Biochemist: The target is bacterial hemerythrin: MAIIWTEDLSTGVSQIDEQHKELFKRVNDLIAACSKGKGREEIVKVMDFLGEYVVMHFGAEEKYMQDNDFPGYRAHKEQHDGFVTEFNEVKRKMEQNGPTVDLVVKINHFLIDWLINHIKKTDKVLGAFLKNKI
The starting design is a 64-residue minibinder: MTEKDIKLIEAVEKQIDYMKLAIKLYIQWAAEGDDREKLEKQLFKVLSELMEELKEIIKEYLKN

Modelled complex:
């Protein structure tokens, strides 16, 4: 159950596309750690690694938006903030109770659905705008 | 088959994949010696939630 980056997900901005590919790799590392029954501490470490990259990636997109006066900046940032809030809530539960079957399934479900929808509906709009600016 | 029909089938397939993940986790962690009663509770909790989501997906399809 790996997520695969395909050309139809391209935003047209190479830095954004490369960061999406790295993000997919880190999500796949989490899926693999969960599926192979890695120790619970390792699952949390992989989640932390993913979360650090997400914050950096969202920051890079937001900087592009601000530097180029992207009119959709506030709506796009709201999606980023909502993801971070939900991700941190699941991480908090795993830290308190350890990873459970239900929490691991929920984070994989949430990550995959959110990433694909965000890229298709939101990041591609940003990419199209940026192609004409940079 | 319509685009709406295709989207329903794809959504159902994704729900099945998450149920498979839940079962795989149960099998793997039970084999590692985790408490089976706790694992069963976790498994049925997520399966129940996935089934409720599936019902809502179908309800939304049928409503349109």
């Amino acid at each position: 159950m790996a997520i695969i980056w395909t050309e139809d997900l391209s935003t047209g901005v190479s830095q954004i596309d490369e960061q999406h590919k790295e993000l997919f790799k880190r999500v796949n590392d989490l899926i693999a750690a969960c599926s192979k029954g890695k120790g619970r501490e390792e699952i949390v470490k992989v989640m932390d690694f993913l979360g650090e990259y997400v914050v950096m990636h969202f920051g890079a997109e937001e900087k592009y938006m601000q530097d180029n006066d992207f009119p959709g900046y506030r709506a796009h940032k709201e999606q980023h903030d909502g993801f971070v809030t939900e991700f941190n809530e699941v991480k908090r539960k795993m830290e308190q109770n350890g990873p459970t079957v239900d929490l691991v399934v929920k984070i994989n479900h949430f990550l995959i659905d959110w990433l694909i929808n965000h890229i298709k509906k939101t990041d591609k709009v940003l990419g199209a705008f940026l192609k004409n600016k940079i | 088959m319509t685009e709406k029909d295709i989207k329903l089938i794809e959504a159902v397939e994704k729900q099945i994949d998450y149920m498979k993940l839940a079962i795989k986790l149960y099998i793997q962690w039970a084999a590692e010696g985790d408490d089976r009663e706790k694992l069963e509770k976790q498994l049925f909790k997520v399966l129940s939630e996935l089934m409720e989501e599936l019902k809502e997906i179908i309800k939304e399809y049928l409503k349109n």
Where do they meet?

Structural biologist: Binder helices 1 and 2 lie against the target's M1, its C34–R40 stretch and its P99–D113 stretch, which is mostly helical. The structures are predicted, and every outcome is computed from them, not measured.

Biochemist: Do the binder mutations D17M, L21V and Q28S improve predicted binding, or are they a liability?

Structural biologist: They're a liability, and the model cannot place this candidate reliably. Originally, D17 and L21 touch target M1, L21 also meets S35, V105 and N108, and Q28 hydrogen-bonds to the S35 backbone. The shorter valine and serine may fall short.

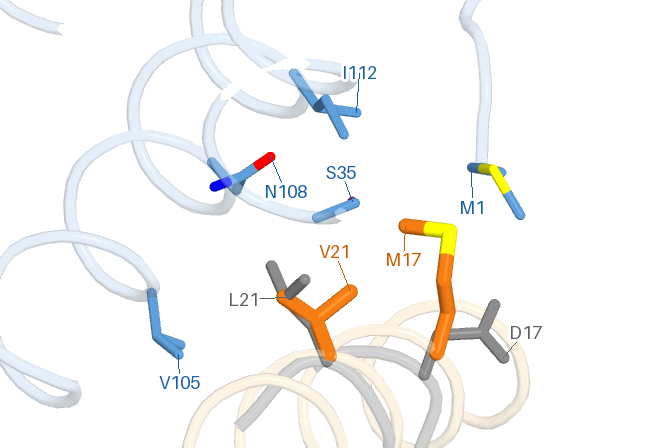
L21V and D17M near target M1, S35, V105 and N108, with old side chains gray, new ones orange and target residues blue. The close-ups each come from a single predicted structure, whose polar contacts are dashed; the text follows the consensus of the predictions, so the two can differ.

Biochemist: How does Y18F with L43H fare against the running best?

Structural biologist: Worse in the prediction, with no dependable pose. Y18 normally rests against target M1 and H109, while L43 only grazes V101. Either mutation could be responsible.

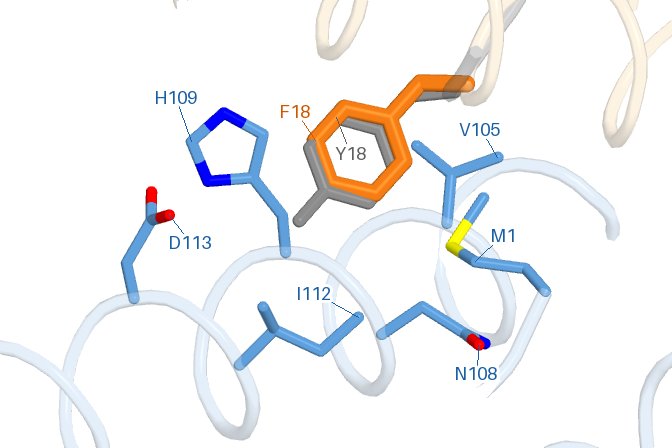
Y18F beside target M1, H109 and D113.

Biochemist: What do Y18G, Q42H and K45R do to the modelled strength of the complex?

Structural biologist: They weaken it greatly, leaving the pose uncertain. Glycine removes the ring at 18 and tends to destabilize helices. Also at stake are Q42's hydrogen bond to the target's V101 backbone and K45's salt bridge with D102.

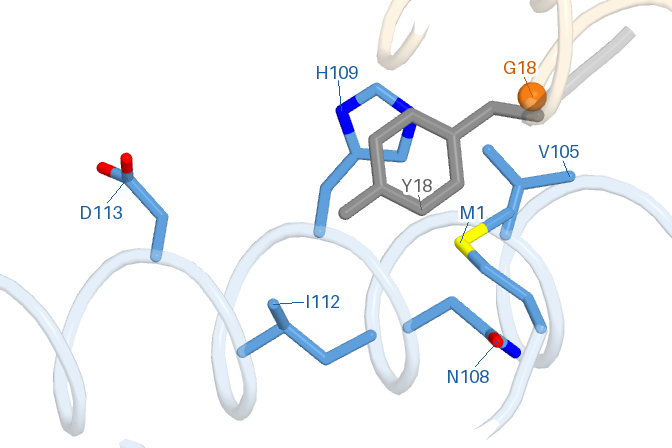
Y18G beside target M1 and H109.

Biochemist: Are D17I and L25W expected to help or hurt?

Structural biologist: They hurt badly, and no convincing complex emerges. D17 borders target M1, and L25 nestles among C34, V101 and V104, where tryptophan may be too bulky.

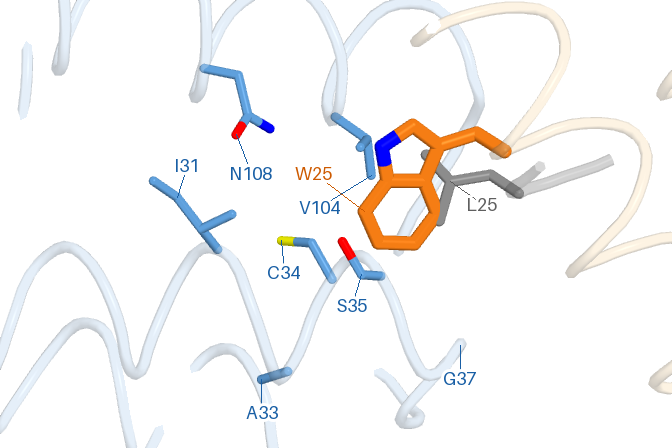
L25W near target C34 and V104.

Biochemist: How does the candidate with Y18L, W29Q and L43Y compare?

Structural biologist: It's predicted to fare far worse, with no trustworthy placement. Besides losing the ring at 18, it gives up W29, whose broad face covers target R40, P99, T100 and V101. Glutamine probably makes a poor substitute.

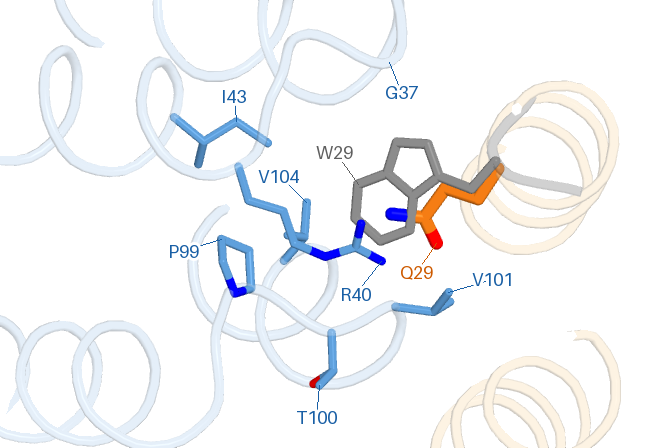
W29Q laid onto the earlier design's pose, near target R40, P99, T100 and V101.

Biochemist: What do K24R, L25A and E49D do to the complex?

Structural biologist: They sharply weaken predicted binding, and the pose is unresolved. K24 ordinarily touches target S35, and E49 pairs with K106. Alanine at 25 might leave a gap beside C34, V101 and V104, though nothing isolates that.

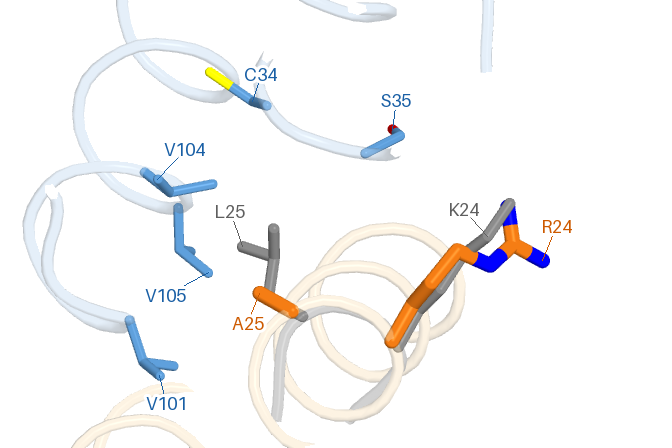
L25A and K24R near target C34, S35, V101 and V104.

Biochemist: Are K14E and L50I a gain or a liability?

Structural biologist: Neither; they're predicted to be about neutral. A salt bridge with target D113 gives way to neighboring negative charges, position 50 loses its faint contact, and Q15 and E53 stop hydrogen-bonding to H109. New packing of Y18 on V105 and L21 on C34 may compensate. The starting design remains the running best.

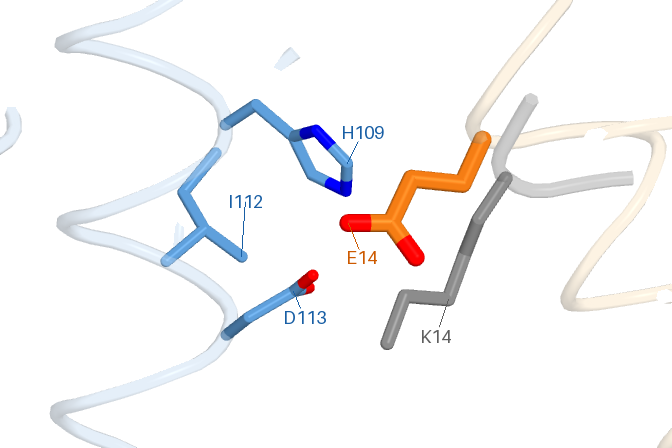
K14E beside target D113.

Biochemist: How do Q28A, L39W and Q42K fare?

Structural biologist: Far worse computationally, without a credible pose. Both glutamines are replaced, putting their hydrogen bonds to the target backbone at S35 and V101 at risk. Tryptophan also adds bulk where L39 just brushes R40 and V101.

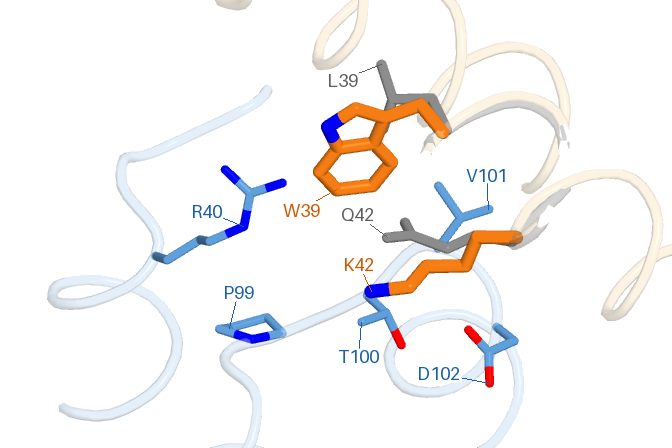
Q42K and L39W laid onto the earlier design's pose, near target R40, T100 and V101.

Biochemist: What do K14R and Y18F do to the complex?

Structural biologist: They strengthen it in the model, so both carry forward. Arginine keeps the salt bridge with target D113, and F18 adds N108 and I112 to its contacts with M1 and H109. Phenylalanine is evidently acceptable here, which casts suspicion on L43H in the earlier pairing, although R14 could be compensating.

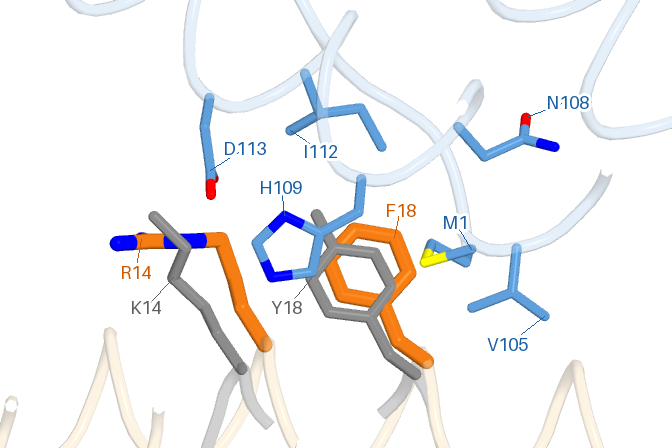
Y18F and K14R near target M1, N108, H109, I112 and D113.

Biochemist: Do Q15Y and F18K improve predicted binding, or set it back?

Structural biologist: They set it far back, and the binder finds no clear position. Q15's hydrogen bond to target H109 is at risk, and a flexible, charged lysine seems ill suited to the ring's place beside M1 and I112.

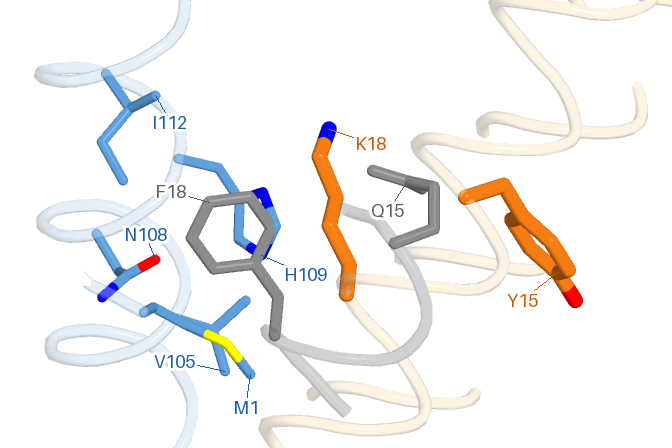
F18K and Q15Y near target M1, H109 and I112.

Biochemist: How do V46A and L50E compare with the running best?

Structural biologist: They're predicted to fare better, and both are kept. Position 46 trades target V105 for V101 while still touching D102. Where L50 only skims the surface, E50 lies against V105 and hydrogen-bonds to H109, as E53's bond there disappears. Glutamate's carbon stem and polar tip seem to suit this mixed patch.

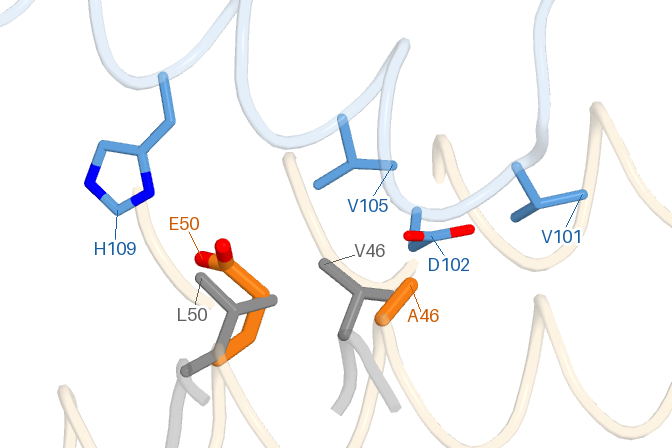
V46A and L50E near target V101, D102, V105 and H109.

Biochemist: What do Q28L and W29E do to the computed binding?

Structural biologist: They weaken it severely, with the pose in doubt. Q28 by now touches only target G37, so I suspect the loss of W29's ring over R40 and P99–V101 matters more.

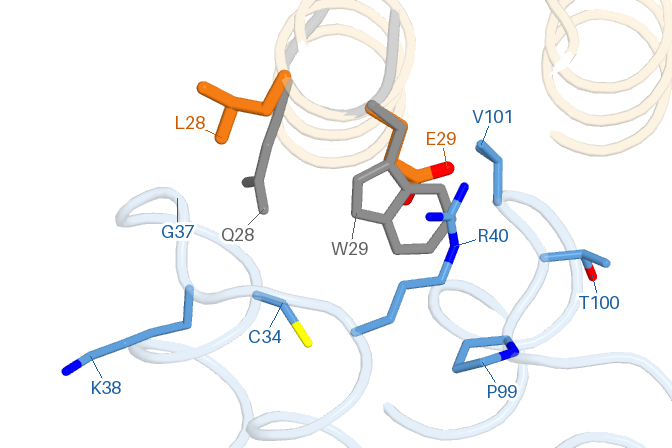
W29E and Q28L laid onto the earlier design's pose, near target G37, R40, P99 and V101.

Biochemist: Are I9L, F18Y and Q28N an improvement or a liability?

Structural biologist: A predicted improvement, giving a new running best. Y18 gives up target N108 but keeps M1, H109 and I112, and hydrogen-bonds to D113. N28 still touches G37 and bonds to the S35 backbone, while K24 loses its bond there. A46 picks up V105, and position 9 makes no lasting contact. The new hydrogen bonds may help, but no mutation is tested alone.

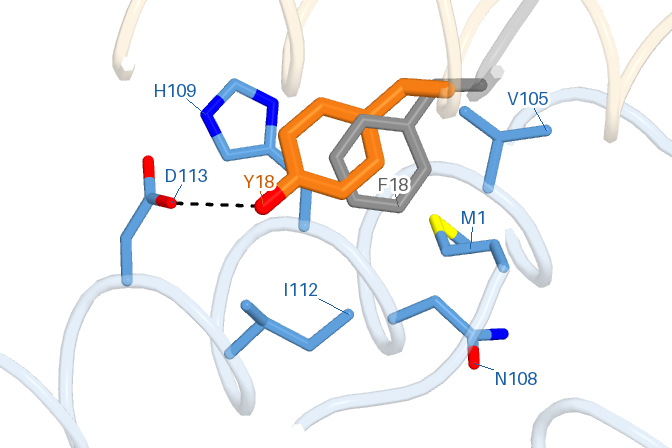
F18Y near target M1, H109, I112 and D113.

Biochemist: How does the K24Y and E50S candidate fare?

Structural biologist: Far worse in the prediction. Y24 touches target S35 as lysine does, but S50 loses H109 and hardly reaches V105, suggesting serine is too short. E53 gains contact with H109, while Y18 loses I112 and its bond to D113.

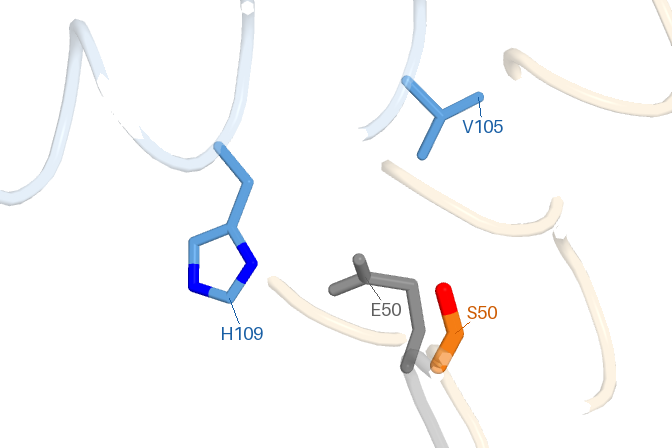
E50S near target V105 and H109.

Biochemist: What do Y18W and Q42V do to the complex?

Structural biologist: They weaken it markedly in the model. W18 adds target N108 and V42 adds D102, but the hydrogen bonds to D113 and the V101 backbone vanish. A46 also loses V105, and E50 packs less against H109. Extra packing apparently cannot cover those losses.

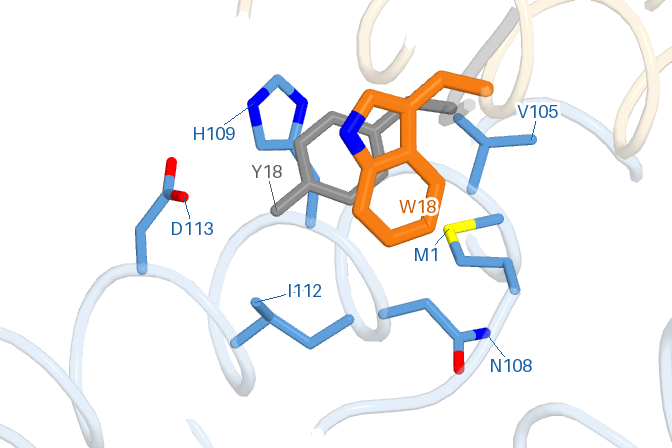
Y18W near target M1, N108, H109, I112 and D113.

Biochemist: Do Y18S, N28D and K45D help predicted binding or harm it?

Structural biologist: They harm it greatly. All three new residues scarcely touch the target. The hydrogen bonds to D113 and S35 go, as does the salt bridge with D102, whose charge aspartate would tend to repel. R14 and Q15 gain some packing, but binder K7 nears the like-charged target K121.

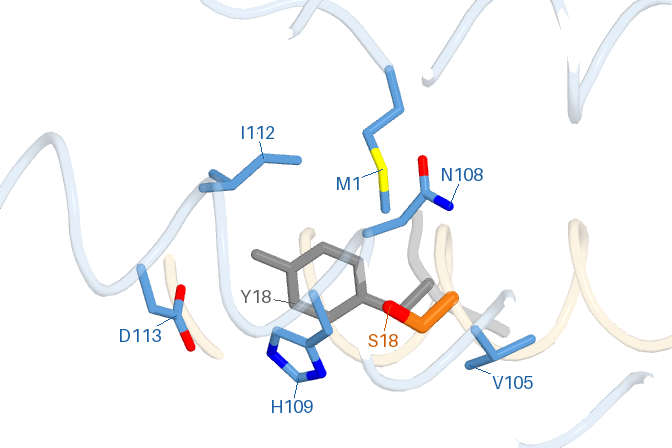
Y18S near target M1, V105 and H109.

Biochemist: How do L21A and K24L compare with the running best?

Structural biologist: They're predicted to fare far worse. L24 keeps target S35, but A21 merely brushes C34 and S35, whereas leucine spans M1, C34, V105 and N108. The binder seems to shift: L25 and W29 gain contacts at G37 and K38, but Y18's bond to D113 breaks, A46 and E50 lose packing, and E49 approaches the like-charged D102.

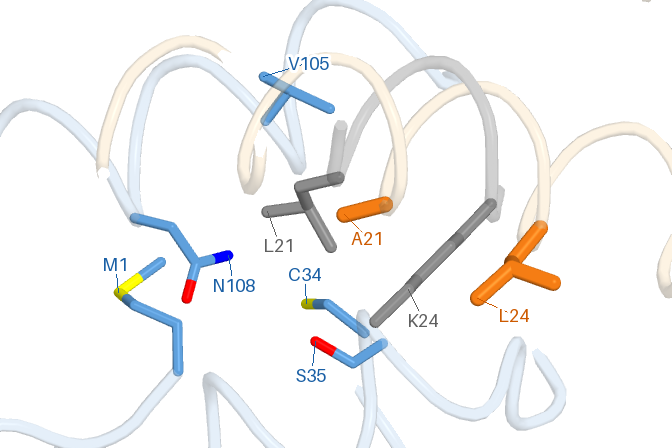
L21A and K24L near target M1, C34, S35, V105 and N108.

Biochemist: Which design comes out best overall?

Structural biologist: The one carrying I9L, K14R, Q28N, V46A and L50E. Its interface is confidently modelled, and its predicted binding is far better than the start's: MTEKDIKLLEAVERQIDYMKLAIKLYINWAAEGDDREKLEKQLFKALSEEMEELKEIIKEYLKN

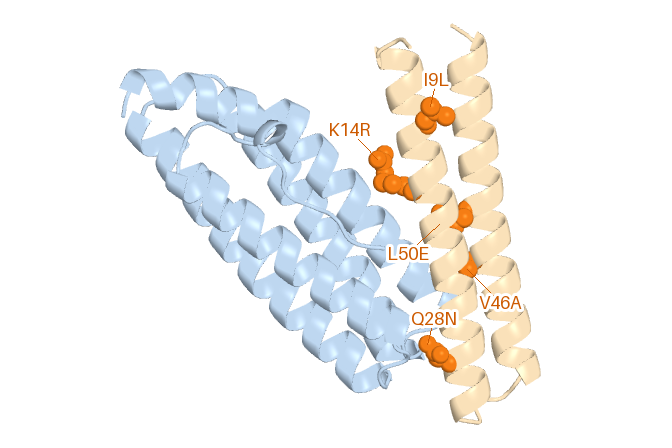
The final complex, with the target pale blue, the binder pale orange and side chains that differ from the start as orange spheres.

Biochemist: So what does this target want from a binder?

Structural biologist: The predictions favor a hydrophobic strip on helix 1: leucines at 21 and 25 against the target's C34, V101, V104 and V105, tryptophan at 29 over R40 and P99–V101, and tyrosine or phenylalanine at 18 beside M1, H109 and I112.

Around it they favor polar partners. Binder R14 and Y18 meet target D113, Q15 and E50 meet H109, D34 meets R40, and K45 meets D102. The amides N28 and Q42 bond to the target backbone, and a small alanine suffices at 46.

Since mutations come in groups, the cautions are inferences. The predictions argue against shrinking 18, 21, 25 or 29, putting tryptophan at 18 or 25, or giving up the polar contacts at 42, 45 and 50.